Q: How can a nanobody grip a site where exposed strand backbone and greasy side chains lie among charges of both signs? The target is a DUF4099 domain-containing protein from Alistipes.

Target sequence: MERFDESAIDWVAAAKRGISRRMLKEYGFLELLLEGGTTPVIPLTLTLADVTIKLDATLRLTEDCDKNVRFEVLGYGWEE

Starting nanobody: QVQLQESGGGLVQAGGSLRLSCAASGSTSGIDSMGWYRQAPGKQREFVAISIDVLYVYAGSVKGRFTISRDNAKNTVYLQMNSLEPEDTAVYYCNVVRNRREYWGQGTQVTVSA

The two are predicted to dock like this:
Amino acid sequence: MERFDESAIDWVAAAKRGISRRMLKEYGFLELLLEGGTTPVIPLTLTLADVTIKLDATLRLTEDCDKNVRFEVLGYGWEE
Amino acid sequence: QVQLQESGGGLVQAGGSLRLSCAASGSTSGIDSMGWYRQAPGKQREFVAISIDVLYVYAGSVKGRFTISRDNAKNTVYLQMNSLEPEDTAVYYCNVVRNRREYWGQGTQVTVSA
Repeated sequence: MERFDESAIDWVAAAKRGISRRMLKEYGFLELLLEGGTTPVIPLTLTLADVTIKLDATLRLTEDCDKNVRFEVLGYGWEE
Repeated sequence: QVQLQESGGGLVQAGGSLRLSCAASGSTSGIDSMGWYRQAPGKQREFVAISIDVLYVYAGSVKGRFTISRDNAKNTVYLQMNSLEPEDTAVYYCNVVRNRREYWGQGTQVTVSA
């Protein structure tokens, strides 16, 4: 039972920042996310503005005040 | 140039909530990210949260208590702070990146009393 419509996700923007639809689908996280679930802590490499960072984080989907679907990234072990 | 105006700080008891706002003005087309940092007395400035493209990214220290949101029509970023603890006491700074340049607000004081 999906809480989010996959077509509402901007996969081009997500991939630019380091979150790949293919990766999420291959590991079974895509369906979990679309149902409103939270992934386990996974290693991510994100591109934020002009920097690339590595962190362990959970992911979930959320809806912004503009009704846009966003990825909420909660870092674990985020260091300097 | 981008000018930043922060608001919403103040004094609150532990367990309470505050909502910070930061409005960007001036040359605001092409803003890439808007976010929040904080600095407690005697400590280095630390990352709190950032809004960039489809991502909302949070530091582990604010896990589940703080929520960032962004109103692109107003070039404004918000930080909703819930379940505040005395350790959250700091000056909170707005940070904007536009065309690979950083812009910082003046800071707003948040004080959480036991």

A: It has to satisfy backbone hydrogen bonds and cover nonpolar surface without stranding charges. Here the binder's CDR2 loop pairs with the target strand from Phe71 to Gly75, beside a helix bearing Arg17. Numbering is sequential along each chain, not an antibody scheme. Every structure and binding outcome here is computed, not measured.

Q: Each step alters the incumbent, the best binder so far. Does A59K, in CDR2, reduce affinity?

A: No, predicted affinity increases, and this becomes the incumbent. Alanine grazes target Leu74 and Gly75; lysine grazes Gly75 and Trp78. Meanwhile binder Leu55 loses target Ile19, and binder Lys63 loses target Tyr76. These contacts don't explain the gain.

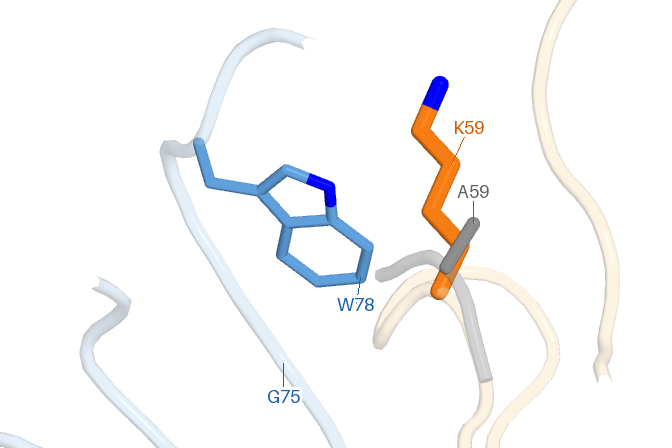
A59K near target Gly75 and Trp78, with the old side chain gray, the new one orange and target residues blue. These views use one predicted model apiece and draw its polar contacts as dashes; the description keeps to bonds found in a majority of the models.

Q: Would S33G, V54T, L55G and R100I together be worth keeping?

A: No, predicted binding declines sharply, and no reliable pose emerges. In the incumbent, Val54 rests on target Ala13 and Ala14, Leu55 on target Arg17, Leu46 and Phe71, and Arg100 pairs with target Asp50; Ser33 has no steady partner. Stripping nonpolar cover may hurt, but no change is isolated.

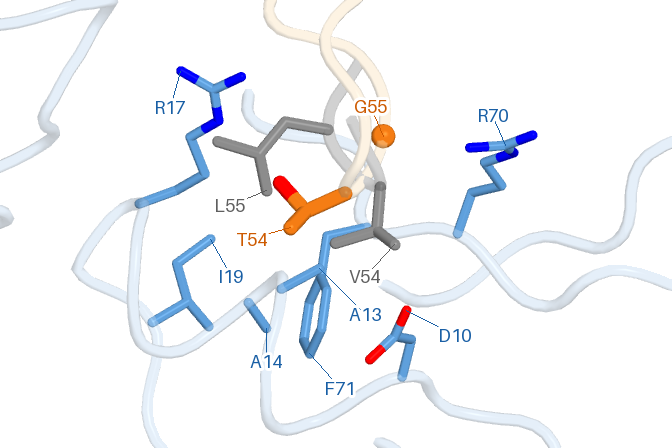
V54T and L55G near target Ala13, Ala14, Arg17 and Phe71.

Q: Would you expect V54P to loosen the hold?

A: No, the modelled hold is about unchanged, and the incumbent stays. Proline also covers target Ala13 and Ala14 and keeps the backbone bond to Phe71, presumably through its carbonyl. Binder Asp53 switches its salt bridge from target Arg17 to target Arg70.

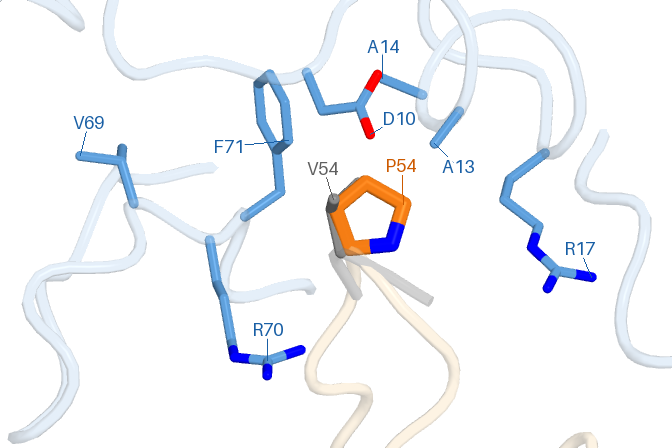
V54P near target Ala13, Ala14 and Phe71.

Q: Does D53G reduce affinity?

A: Yes, predicted affinity falls. Binder Asp53 lies against target Arg17, forming a salt bridge, and has a backbone hydrogen bond with target Arg70. Glycine only brushes them. An acid probably suits this spot between two arginines, and glycine may also slacken the loop.

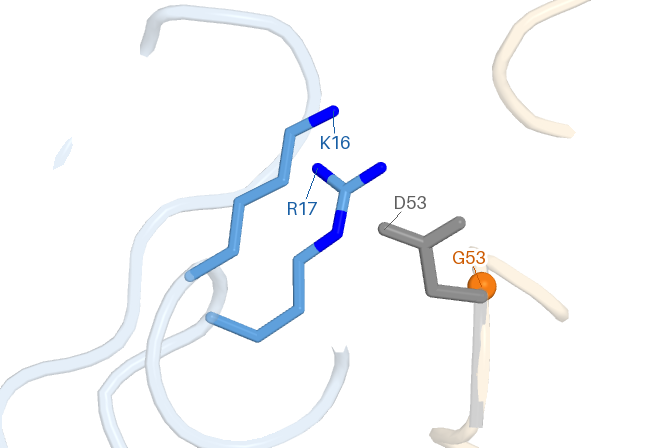
D53G near target Lys16 and Arg17.

Q: Would D53G with L55F, Y58F and R100Y be worth adopting?

A: No, computed binding declines steeply. Binder Phe55 reaches target Ala14, Ile19 and Val73 but loses Leu46, while Phe58 keeps tyrosine's contacts. Positions 53 and 100 lose their salt bridges to target Arg17 and Asp50. D53G costs something alone; the other shares are unknown.

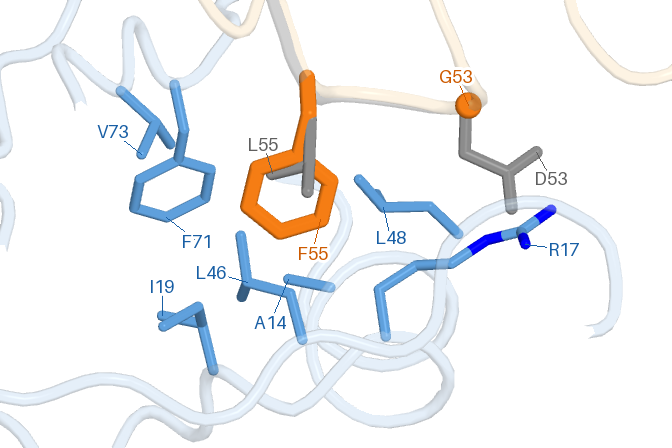
L55F and D53G near target Arg17, Ile19, Leu46 and Phe71.

Q: Would R100H, in CDR3, loosen the hold?

A: No, the predicted hold is much the same, and the change is not kept. Histidine still touches target Asp50, with a hydrogen bond replacing the salt bridge, so a full positive charge seems unnecessary here.

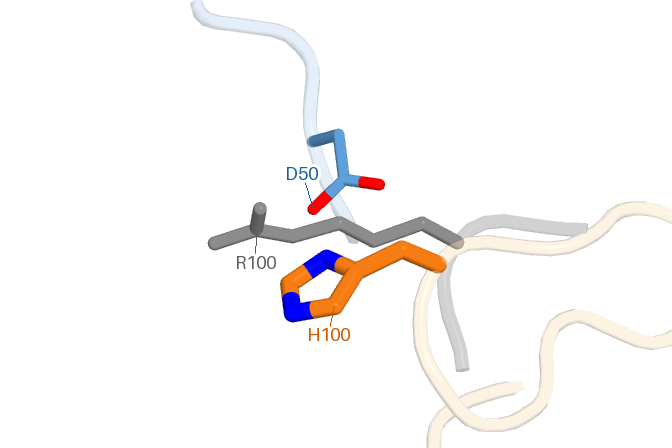
R100H beside target Asp50.

Q: Do V54P, Y56L, Y58H and V97T together reduce affinity?

A: No, predicted affinity rises, and all four are carried forward. The backbone pairing survives. Binder Leu56 keeps target Arg70 but gives up Thr62, His58 keeps target Glu72 but gives up Leu74, and Thr97 slips off target Ala49. Binder Leu55 regains target Ile19, and Asp53 again bridges to target Arg70. V54P alone is neutral, and the credit cannot be assigned.

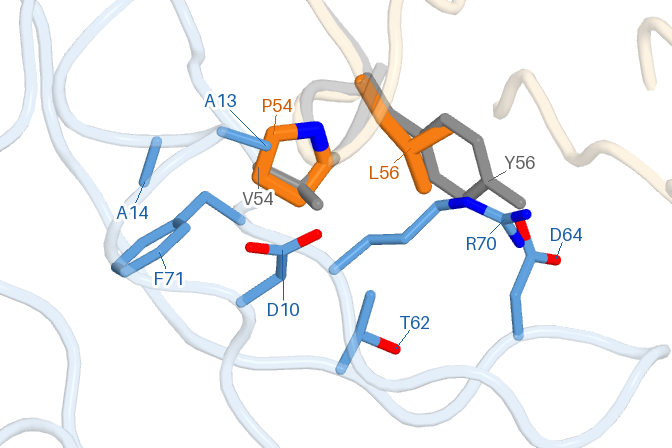
Y56L and V54P near target Ala13, Ala14, Thr62 and Arg70.

Q: Would D53G, P54G, H58N and K59A be worth keeping?

A: No, modelled binding is far poorer, with no dependable placement. The binder loses the acid facing target Arg70, the ring over target Ala13 and Ala14, the histidine against target Glu72, and Lys59. Adjacent glycines may leave CDR2 too flexible, though four changes blur the cause.

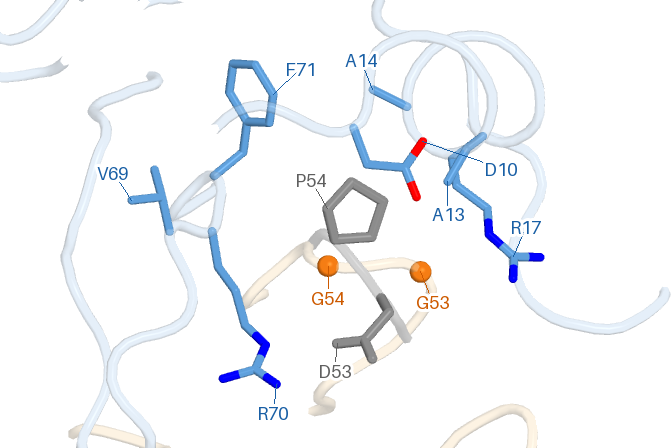
P54G and D53G, laid onto the earlier pose, near target Ala13, Ala14, Arg17 and Arg70.

Q: Would I52L loosen the hold?

A: Yes, the predicted hold loosens greatly. Both isomers touch target Arg17 and Leu48. Farther away, the binder's framework Arg70 loses backbone hydrogen bonds with target Asp64 and Arg70, and binder Asp71 moves away from target Asp66. Isoleucine's branching next to the backbone may set the loop's shape; the local contacts don't explain the drop.

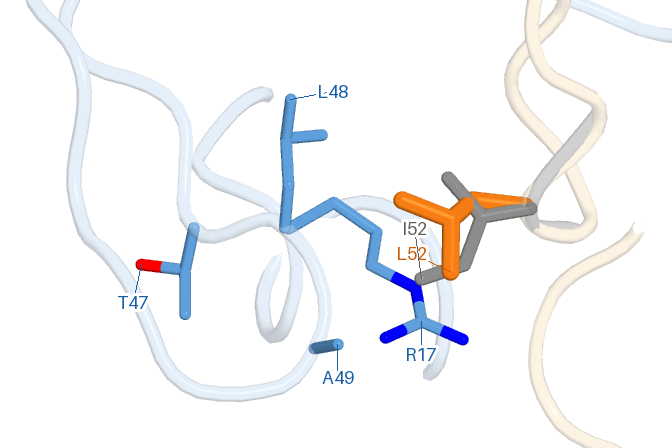
I52L near target Arg17, Leu48 and Ala49.

Q: Do P54G, L56Y, H58Y and K59A reduce affinity?

A: Yes, predicted affinity falls sharply, and the pose becomes uncertain. Three changes restore starting residues along the target strand. That casts suspicion on binder Gly54, which has no side chain to cover target Ala13 and Ala14, but it isn't tested alone.

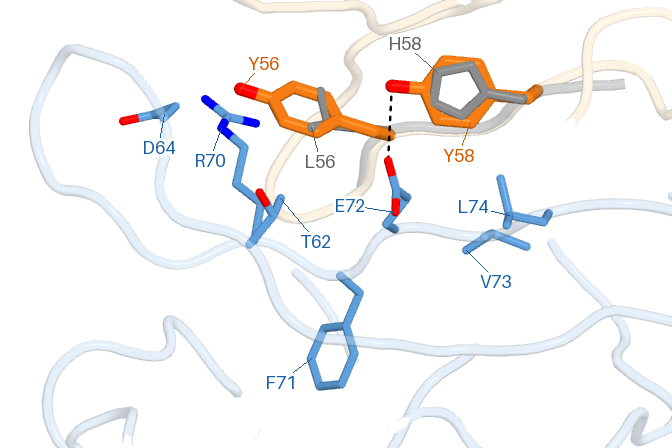
L56Y and H58Y near target Thr62, Arg70, Glu72 and Leu74.

Q: Would H58L be worth adopting?

A: Yes, predicted binding improves, giving a new incumbent. Like histidine, leucine lies against target Glu72 and keeps backbone bonds to Val73 and Gly75. The contacts don't reveal why it fares better; it may fit the nonpolar stem of the glutamate more comfortably.

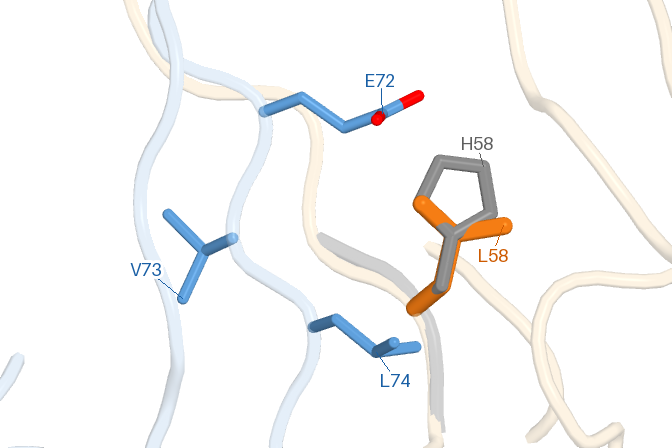
H58L beside target Glu72, Val73 and Leu74.

Q: Would you expect L56H to loosen the hold?

A: Yes, it loosens in the model. Histidine keeps the contact with target Arg70 and the backbone bonds to Phe71 and Val73, and adds a hydrogen bond to target Asp64. That bond may not repay the cost of pulling polar groups out of water.

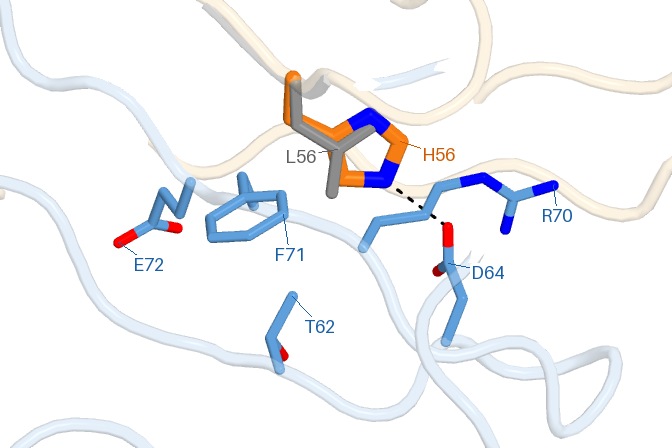
L56H near target Asp64, Arg70 and Phe71.

Q: Do D32S, S33N, V57K and T97E reduce affinity?

A: Yes, predicted affinity drops greatly, and no convincing complex forms. The binder loses Asp32's salt bridge to target Arg17, and lysine replaces Val57, which sits against target Val73 and Trp78. Either could hurt. Binder positions 33 and 97 only skim target Ala49 beforehand.

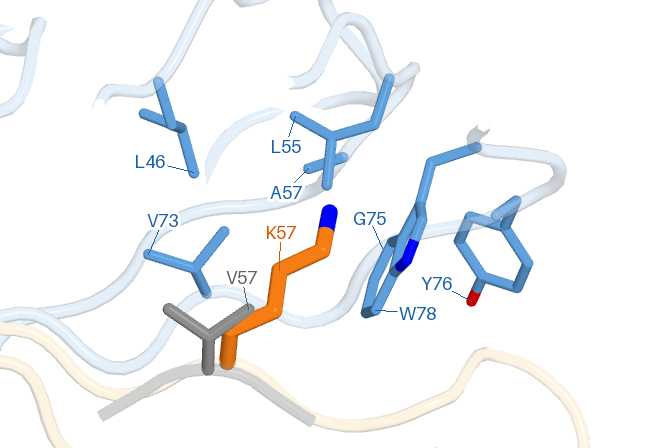
V57K, laid onto the earlier pose, near target Leu46, Val73 and Trp78.

Q: Would I50Y, I52G, L55K and L58P be worth keeping?

A: No, computed binding declines drastically, without a trustworthy pose. Binder position 50 gains bulk beside target Leu48, and 52 loses its side chain. Lys55 would bring charge among target Ile19, Leu46 and Phe71, while Pro58 lacks an amide hydrogen for strand pairing. Any of these might contribute.

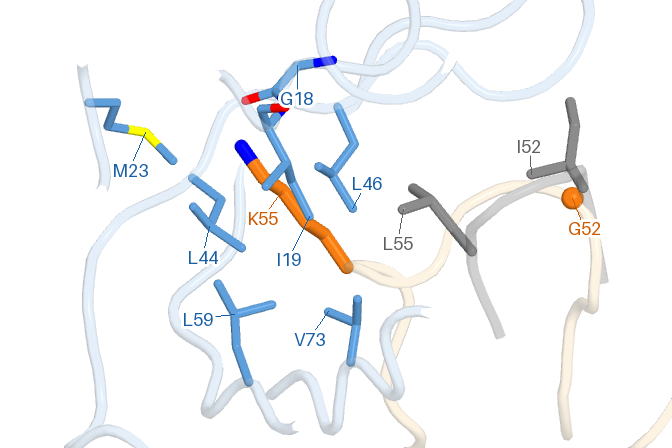
L55K and I52G, laid onto the earlier pose, near target Ile19, Leu46 and Val73.

Q: Would D32R, P54N, L56E and K59D loosen the hold?

A: Yes, the predicted hold is far looser. Binder Arg32 pairs with target Asp50 but sits near the like-charged Arg17. Glu56 bridges to target Arg70, while binder Asp53 shifts back to target Arg17. Binder Asn54 hydrogen-bonds to target Asp10's backbone but leaves Ala13, and Asp59 hydrogen-bonds to target Trp78. The new polar links apparently fail to offset repulsion and lost packing.

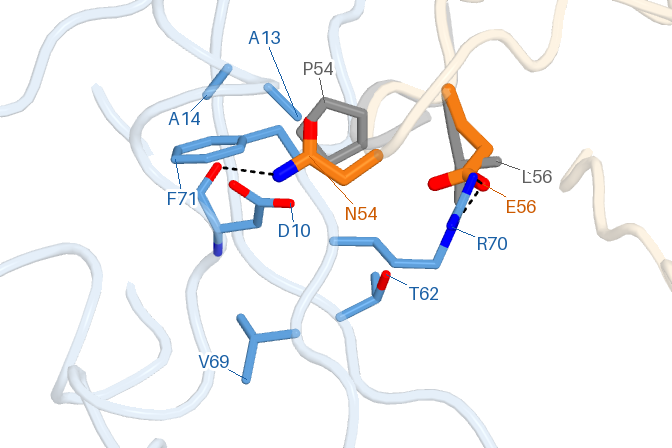
P54N and L56E near target Asp10, Ala13, Ala14 and Arg70.

Q: Does V57P reduce affinity?

A: Yes, predicted affinity falls steeply, and the binder finds no settled pose. Binder Val57 contacts target Val73 and Trp78 from the middle of the paired strand. Proline probably distorts that strand, although it is tolerated at its end, at position 54.

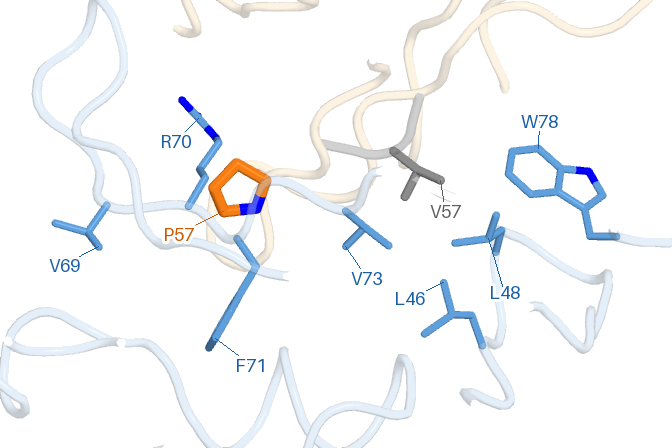
V57P, laid onto the earlier pose, near target Phe71, Val73 and Trp78.

Q: Which design comes out best overall?

A: The one carrying V54P, Y56L, Y58L, A59K and V97T. It is predicted to bind far better than the start, with a confidently modelled interface.

Final sequence: QVQLQESGGGLVQAGGSLRLSCAASGSTSGIDSMGWYRQAPGKQREFVAISIDPLLVLKGSVKGRFTISRDNAKNTVYLQMNSLEPEDTAVYYCNVTRNRREYWGQGTQVTVSA

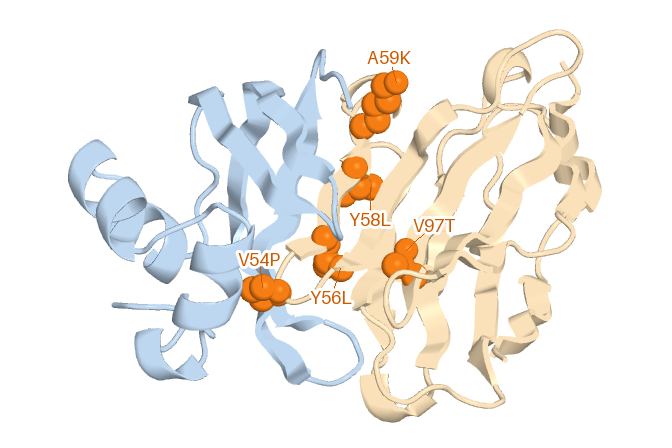
The final complex, with the target pale blue, the binder pale orange and side chains differing from the start as orange spheres.

Q: What does this target want from a binder?

A: The predictions favor an intact CDR2 strand whose backbone pairs with target Phe71, Val73 and Gly75, carrying mostly nonpolar side chains. On the binder, that means isoleucine at 52, proline or valine at 54, leucine over histidine at 56 and 58, and lysine over alanine at 59. Binder Leu55 and Val57 cover the target's greasy patch from Ile19 to Trp78, while Asp32 and Asp53 meet target Arg17 and Arg70. Binder position 100 accepts arginine or histidine.

They disfavor leucine at 52, glycine at 53 and proline at 57. Combined changes also caution, less firmly, against glycine or charge in place of the loop's nonpolar residues, and against trading packing for extra polar bonds.